The target is the NmrA-like family protein from Paenibacillaceae: MIIVTGANGKLGRAVVEQLLDRVPAEQIGVSVRDPNQAQELQGRGVRVRRGDFDDAESLHRAFEGASQVLIVSAGIMGEAGIPHGIRQHQAAIDAAKQAGASQVLYTSHMGSSPTSPFAPMIHHAATEELLQASGMAFTSLRNGYYAASVLMLIG
The starting design, a 90-residue minibinder, is the first parent: GLPLNDDSLIIFTFKGGKAEIIALSGDATVVDYDIEFIREDDDDGDKIYRATVTVETDNGIKELTATITVDKNDNSIIEWDPDSYAALFQ

Co-folded model of the target and the binder:
């Protein structure tokens, strides 16, 4: 089963929609903070479970039977939010490992760097370090600049 | 100006010399791809590949390129070339 986190967000939902064109819906699961916002996916045969990065038991339940987990990056509020964001991503990585997933995918960014002047890029680089330390097979997807996504976060 | 509709995403899995395109968000459809081995870095044994992905958009056929870095443990970093990525929005 392929698990997608953050599937109520723009990026996570877009990933699920593309997966539905490629694999049977029963092979797709979503981990979302509010399952009531994913009822349309459930009606299409996608497994919907509550997964909150601040609630490790919820992640364990949401990741049951995962062969692959796509961790959609948790947002952070400035540099001060980085330690909490790292704990959130560590919890998701740990849950994927506990589920016996053979691979983790992570939505990183092309500006990922521990020395970036931009807090989200520091957070992405730190998450890549967590993935390397986990011992799990992983793929980090350093995606491009998303001006529309940046505008949504700003405004 | 700044590209304002740029939440296109191509997710690869790259293991054992195989690549699989899992998802593309936005208005682009992948019609072909190619993965080329470029080099192995001497310092750490990282293997460097170039992915070329052909997509169909409302504005015609476009070509994206990405660099795939694979470490000795078969873990991957996939990073899109900024110039080719910006071309999706022309």

The structures and the effects on binding described here are computed by a prediction model, not measured, and are best read as reasonable guesses.

## Candidate 1: I77T, I78V, W80F, Y85F

Three of these changes fall on the binder's last strand and one on its C-terminal helix. In the parent, I77 packs against the target's R142. I78 covers the target's T139 and L141 and pairs through its backbone with S140 and R142. W80 pairs with R142 backbone to backbone, and Y85 rests on G144.

In this variant, the predicted bond with the target is weaker than in the parent, which is kept. The model does not place the four new side chains reliably, so no new contacts can be described. All four changes remove bulk or polarity from the contact face, which may be the cause, but their shares cannot be separated.

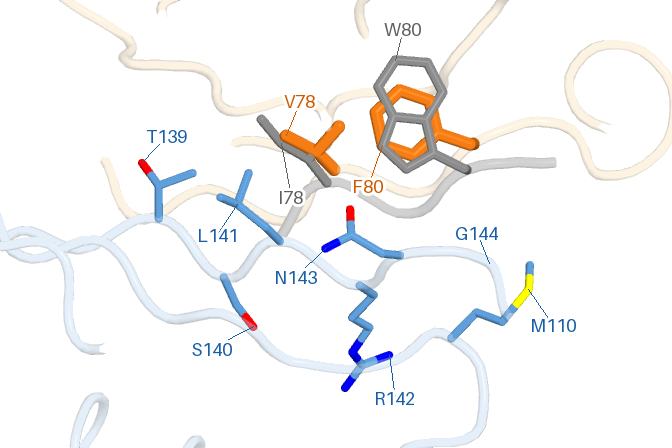
I78V and W80F in close-up, with the old side chains in gray, the new ones in orange and the target's residues, including T139, L141, R142 and N143, in blue. Here and below, any dashes link polar atoms that lie close in one sampled model; the text follows the consensus of the predictions, so the two can differ.

## Candidate 2: L9H, I10T

Both changes sit on the binder's first strand. In the parent, L9 packs against the target's L11 and N143, while I10 only grazes N143.

Judged against the parent, this variant's predicted hold on the target is neither firmer nor looser, and the parent stays in place. H9 still packs on the target's L11 but leaves N143, and T10 makes only light contact with L141 and N143. The binder settles slightly differently, and its Y85 now reaches the target's Y145. That added contact may make up for the greasy surface lost at position 9.

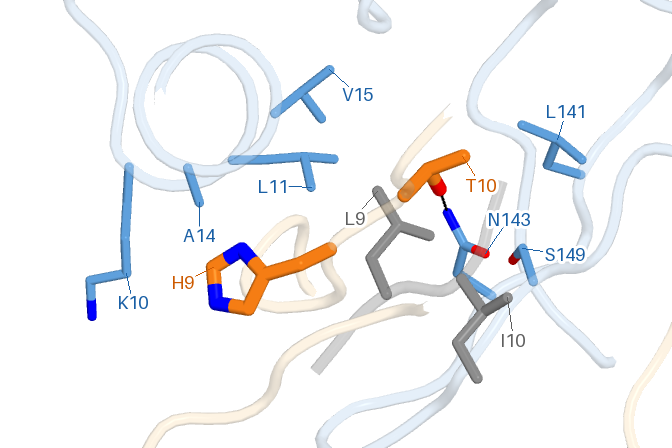
L9H and I10T in close-up, near the target's L11, L141 and N143.

## Candidate 3: K15A, E79S, W80Y, Y85W

K15, on the first strand, lightly touches the target's S102. E79, on the last strand, packs against the target's M110 and R142. Its neighbor W80 pairs with R142 through the backbone, and Y85 on the helix rests on G144.

If this variant is tested, it should come out far behind the parent, which is retained. The new side chains have no dependable predicted position. One plausible factor is charge: E79S removes an acidic group from beside the target's basic R142. The other three changes may matter as much.

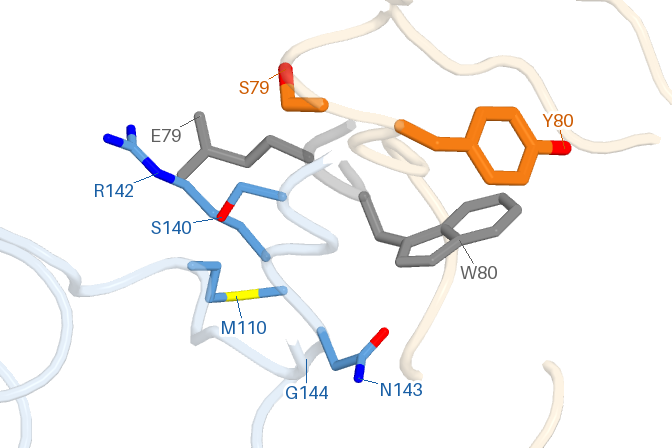
W80Y and E79S in close-up, with the variant laid onto the earlier design's pose, near the target's M110, R142 and N143.

## Candidate 4: L2M, F12Y, T13V, E79L

L2 lies in the N-terminal loop, away from the target. On the first strand, F12 brushes the target's T139 and L141, and T13 packs on L105. E79 lies against M110 and R142.

The complex formed by the target and this variant is likely much looser than with the parent, so the parent carries on. The predicted placement of all four new residues is unreliable. E79L swaps an acid for a greasy side chain beside the target's R142, a poor match in charge, though nothing here isolates that change.

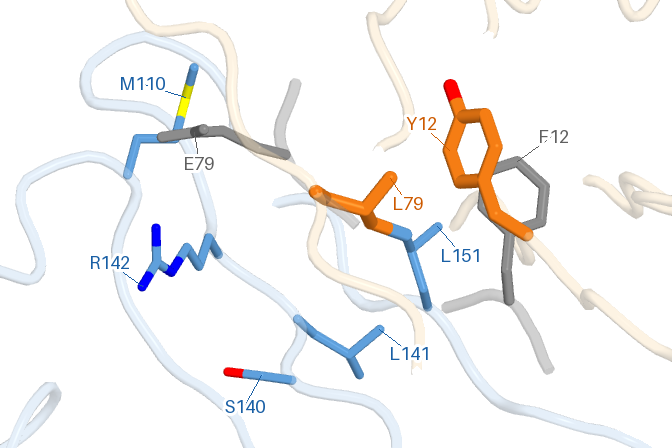
E79L and F12Y in close-up, near the target's M110, L141 and R142.

## Candidate 5: L24M

L24, on the binder's second strand, lightly touches the target's Q18.

This variant has been compared with the parent, and its predicted binding is judged equivalent; the parent is unchanged. The binder shifts a little, and the backbone at M24 now hydrogen-bonds to the target's Q18. Leucine and methionine are both apolar and similar in size, which may be why so little changes.

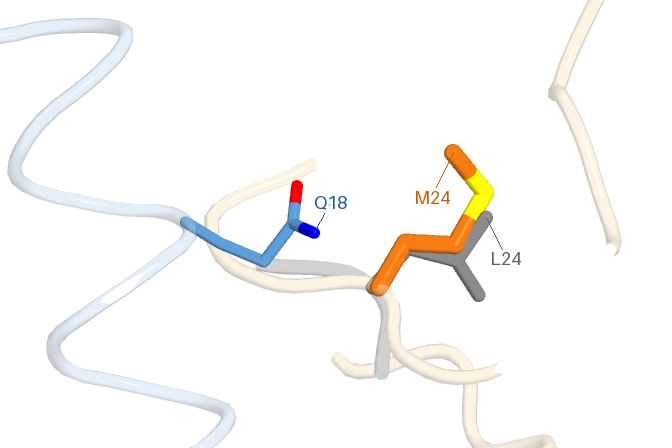
L24M in close-up, beside the target's Q18.

## Candidate 6: D7F, S8V, P82M, A86M

D7 and S8 are in the N-terminal loop; P82 and A86 are on the C-terminal helix. D7 packs against the target's K10 and P82 against M110, while S8 and A86 have no lasting contact.

In this variant, the predicted bond with the target is stronger than in the parent, and the variant becomes the new parent. F7 now packs on the target's Y145, and M82 covers both M110 and Y145. M86 grazes V150, and V8 stays clear of the target. Elsewhere, S76 trades its packing on T139 for a hydrogen bond to it, and W80 gains a hydrogen bond to N143. The likely reason is the larger apolar surface offered to an apolar and aromatic patch, although the four changes cannot be ranked.

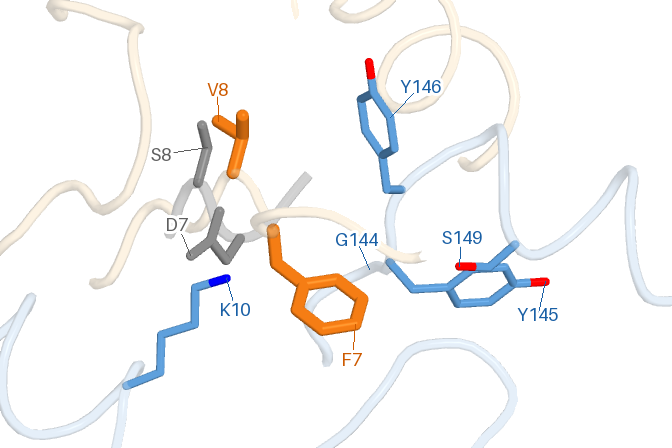
D7F and S8V in close-up, near the target's K10, G144, Y145 and Y146.

## Candidate 7: L4R, S25V

L4, in the N-terminal loop, makes no lasting contact. S25, on the second strand, lightly touches the target's A14.

Judged against the parent, this variant's predicted hold on the target is firmer, and it takes over as the parent. V25 packs against the target's A14 and V15, while R4 stays free of steady contact. M82 also reaches L153. Some contacts disappear: I22 with L19, A23 with V15, and the hydrogen bond from S76 to T139. An apolar valine suits the apolar A14 and V15 better than a polar serine does, which probably helps, but a contribution from L4R cannot be excluded.

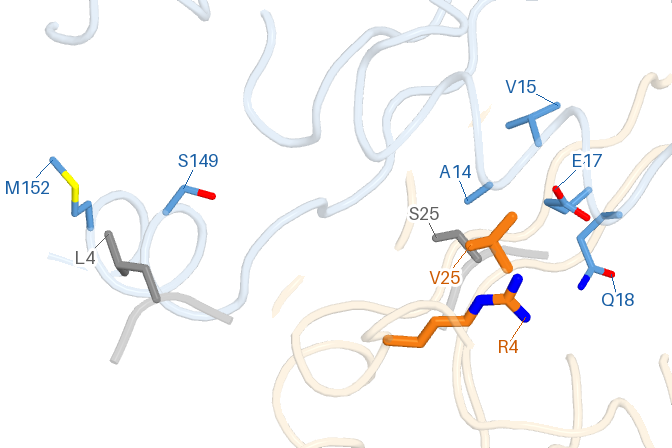
S25V and L4R in close-up, near the target's A14, V15 and Q18.

## Candidate 8: P3K

P3 lies in the N-terminal loop and touches nothing on the target.

If P3K is tested, it should come out far behind the parent, which is kept. K3 makes no contact either, but the whole binder shifts. F7 leaves the target's Y145, T13 leaves L105, and the backbone hydrogen bond from I21 to R22 is gone. These losses fit the outcome. Proline is unusually rigid, so replacing it may loosen the loop, but the contacts do not prove that.

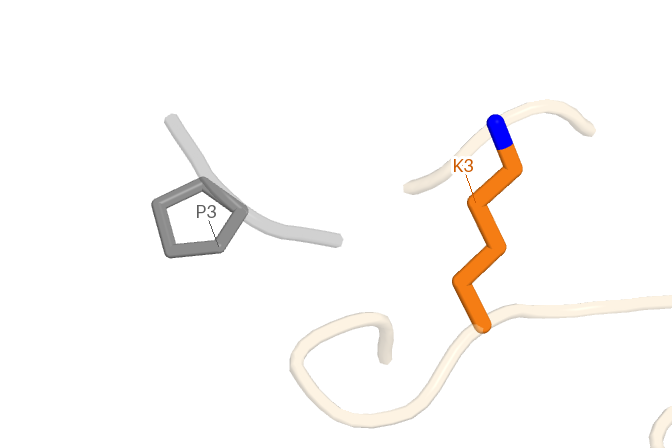
P3K in close-up, with the old binder laid onto the new pose and no target residue close enough to be drawn.

## Candidate 9: Y85I

In the current parent, Y85 packs against the target's M110, G144 and V150, and its side chain hydrogen-bonds to the backbone of G144 and Y145.

The complex formed by the target and this variant is likely much looser than with the parent, so the parent stands. I85 only brushes Y145. I22 regains L19 and S76 regains T139, but V25 loses V15, N75 loses A137 and E79 loses M110. Isoleucine has neither the aromatic ring nor the hydroxyl of tyrosine, which probably accounts for the lost packing and hydrogen bonds.

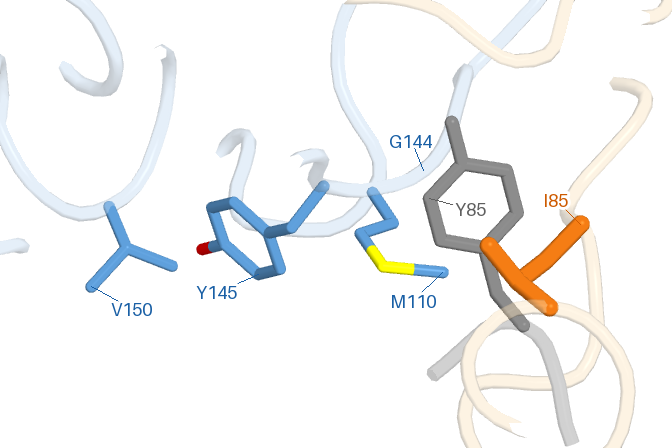
Y85I in close-up, near the target's M110, G144, Y145 and V150.

## Candidate 10: D71Q

D71, on the binder's fifth strand, lightly touches the target's Q132.

This variant has been compared with the parent, and its predicted binding is judged worse; the parent remains. Q71 still grazes Q132 and adds a light touch on F138. The change removes a negative charge, but the contacts do not show why that should hurt.

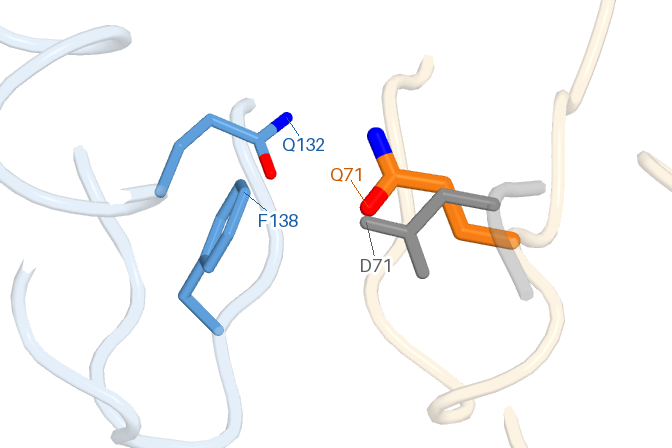
D71Q in close-up, near the target's Q132 and F138.

## Candidate 11: P3W, V8Q, L9Y, I21K

P3 is free of the target, and V8 grazes G144. L9 packs on L11 and N143, and I21, on the second strand, makes a backbone hydrogen bond to R22.

In this variant, the predicted bond with the target is far weaker than in the parent, which is retained. The binder adopts a different pose. W3, Q8 and Y9 make no lasting contact, and K21 packs on M110 instead of bonding to R22. Losing the greasy anchor at L9 is one likely contributor among four changes.

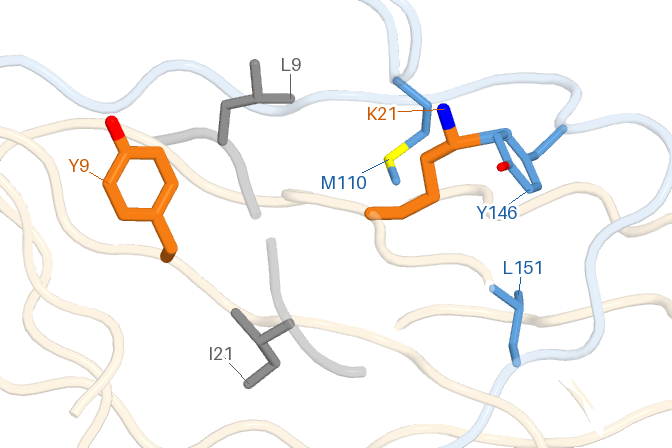
L9Y and I21K in close-up, with the old binder laid onto the new pose, near the target's M110, Y146 and L151.

## Candidate 12: I22V, F89Y

I22, on the second strand, makes a backbone hydrogen bond to the target's R22. F89, near the end of the helix, has no lasting contact.

Judged against the parent, this variant's predicted hold on the target is much looser, and the parent is unchanged. V22 keeps its backbone bond and adds packing on L19, while Y89 packs on A147 and V150. The binder shifts, however, and loses F7 on Y145, N75 on A137 and the hydrogen bond from W80 to N143. Those losses may outweigh the local gains, but neither change can be singled out.

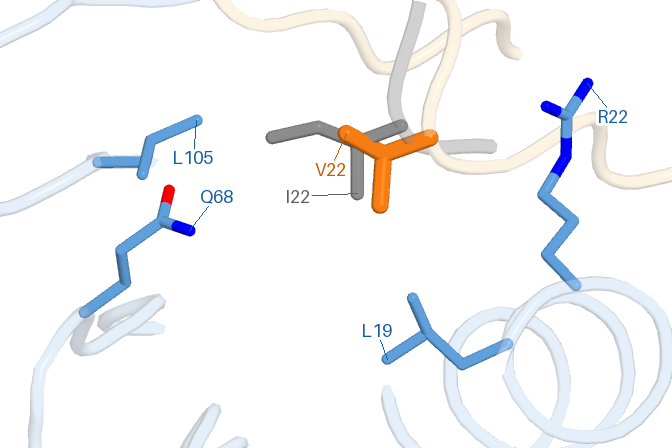
I22V in close-up, near the target's L19, R22 and L105.

## Candidate 13: L24V

In the current parent, the backbone at L24 hydrogen-bonds to the target's Q18.

If L24V is tested, it should come out ahead of the parent, and it becomes the new one. V24 only grazes Q18, and the neighboring A23 no longer packs there. The visible contacts shrink, so they do not explain the gain.

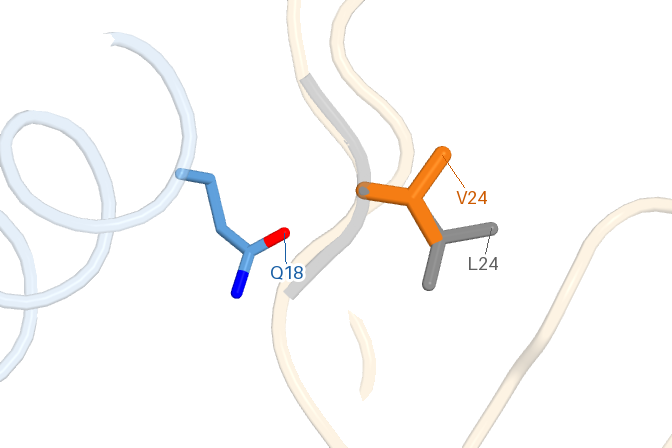
L24V in close-up, beside the target's Q18.

## Candidate 14: P3N, F12I

P3 makes no lasting contact, and F12 lightly touches the target's T139 and L141.

The complex formed by the target and this variant is likely looser than with the parent, which stays. N3 remains free, and I12 grazes the same two residues as before. The contacts therefore leave the result unexplained.

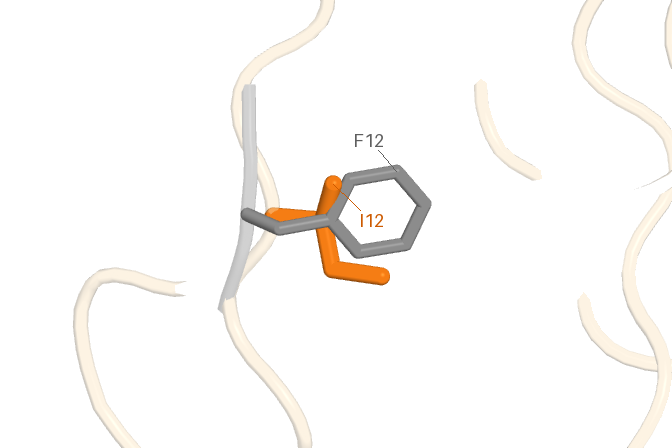
F12I in close-up, with no target residue close enough to be drawn.

## Candidate 15: T13S

T13 packs against the target's L105 from the first strand.

This variant has been compared with the parent, and its predicted binding is judged worse; the parent is kept. S13 makes only light contact with Q103, L105 and T139. Serine lacks threonine's methyl group, so it probably offers L105 too little apolar surface.

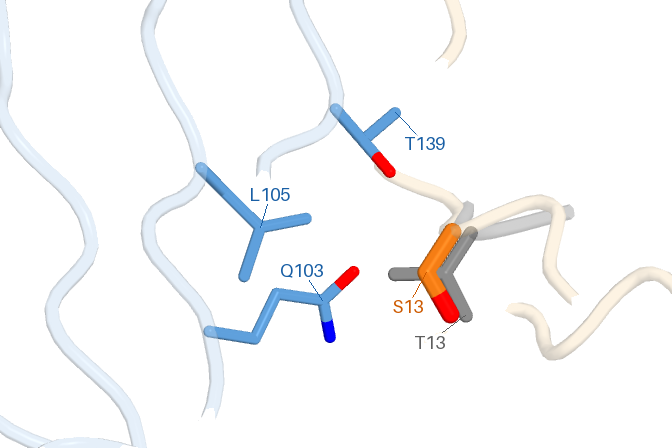
T13S in close-up, near the target's Q103, L105 and T139.

## Candidate 16: W80F

W80 pairs with the target's R142 through the backbone, and also packs on N143 and hydrogen-bonds to it.

In this variant, the predicted bond with the target is as strong as in the parent, which stays in place. F80 keeps the pairing and the packing but loses the hydrogen bond. The backbones of V8 and I10 gain hydrogen bonds to Y145 and N143, which may balance that loss.

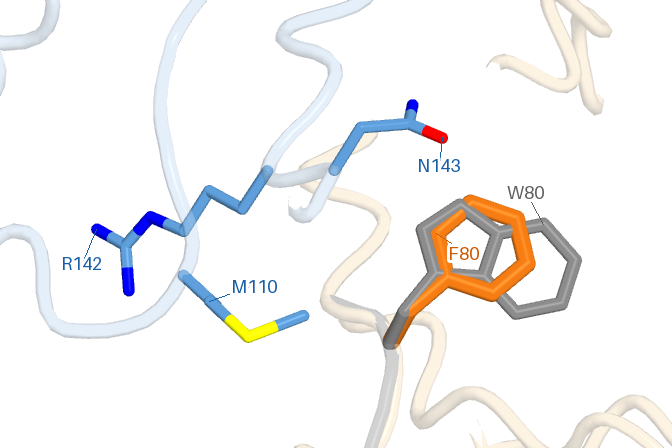
W80F in close-up, near the target's M110, R142 and N143.

## Candidate 17: N5D, T13D, W80F, Y85F

N5, in the N-terminal loop, grazes the target's K10 and Y146. T13 packs on L105, and W80 holds R142 and N143 as before. Y85 packs on M110, G144 and V150 and hydrogen-bonds to the backbone of Y145.

Judged against the parent, this variant's predicted hold on the target is looser, and the parent stands. D5 still makes only light contact, and D13 swaps its packing on L105 for a hydrogen bond to Q103. F80 and F85 pack widely, but F85 cannot make tyrosine's hydrogen bond. R4 gains Y146, while K15 loses its bond to the backbone of F138 and M82 loses V150. Since W80F alone is predicted to be neutral, the cause more likely involves the other changes, which remain unseparated.

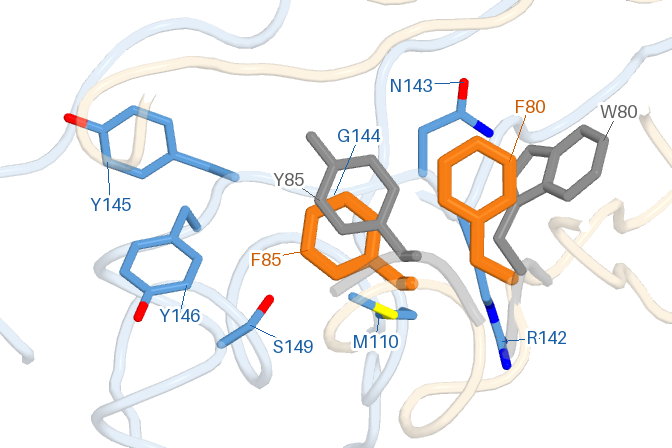
Y85F and W80F in close-up, near the target's M110, N143, G144, Y145 and Y146.

## The best design

The overall best is candidate 13, which carries D7F, S8V, P82M, A86M, L4R, S25V and L24V. Its binding is predicted to be far better than that of the starting design: GLPRNDFVLIIFTFKGGKAEIIAVVGDATVVDYDIEFIREDDDDGDKIYRATVTVETDNGIKELTATITVDKNDNSIIEWDMDSYMALFQ

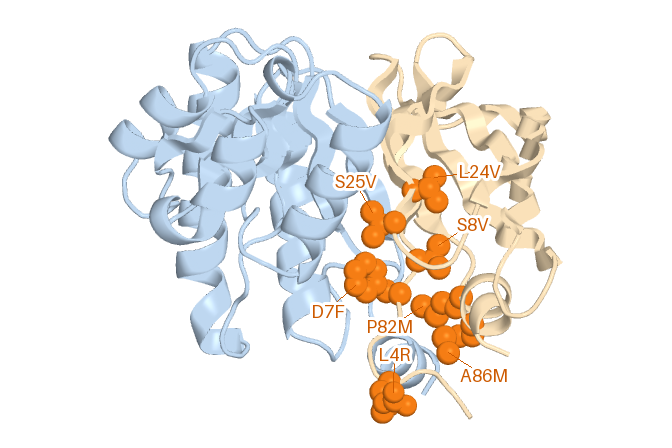
The whole final complex, with the target in pale blue, the binder in pale orange and the side chains that differ from the start as orange spheres.

## What this target wants from a binder

The predictions favor a binder whose last strand, residues 75 to 80, pairs with the target's F138, S140 and R142. E79 suits the basic R142, and both replacements tried there appear in much weaker groups. Position 80 tolerates phenylalanine as well as tryptophan.

The helix should offer apolar bulk at 82 and 86 to the target's M110, V150 and L153, with an aromatic at position 7 for Y145, though these changes were only tested together. Y85 is best kept: isoleucine alone is predicted to cost a great deal, and phenylalanine and tryptophan appear only in weaker groups.

On the first two strands, threonine at 13 suits L105 better than serine does. Valine at 25 suits A14 and V15, with some doubt because it arrived with L4R. Valine at 24 is favored for reasons the contacts do not show.

Residues outside the interface deserve caution too. Replacing P3 with lysine is predicted to be very costly without any direct contact being lost there, and D71Q also weakens the predicted binding. The main things to avoid are trimming Y85, thinning the packing at T13, and disturbing the N-terminal loop at P3.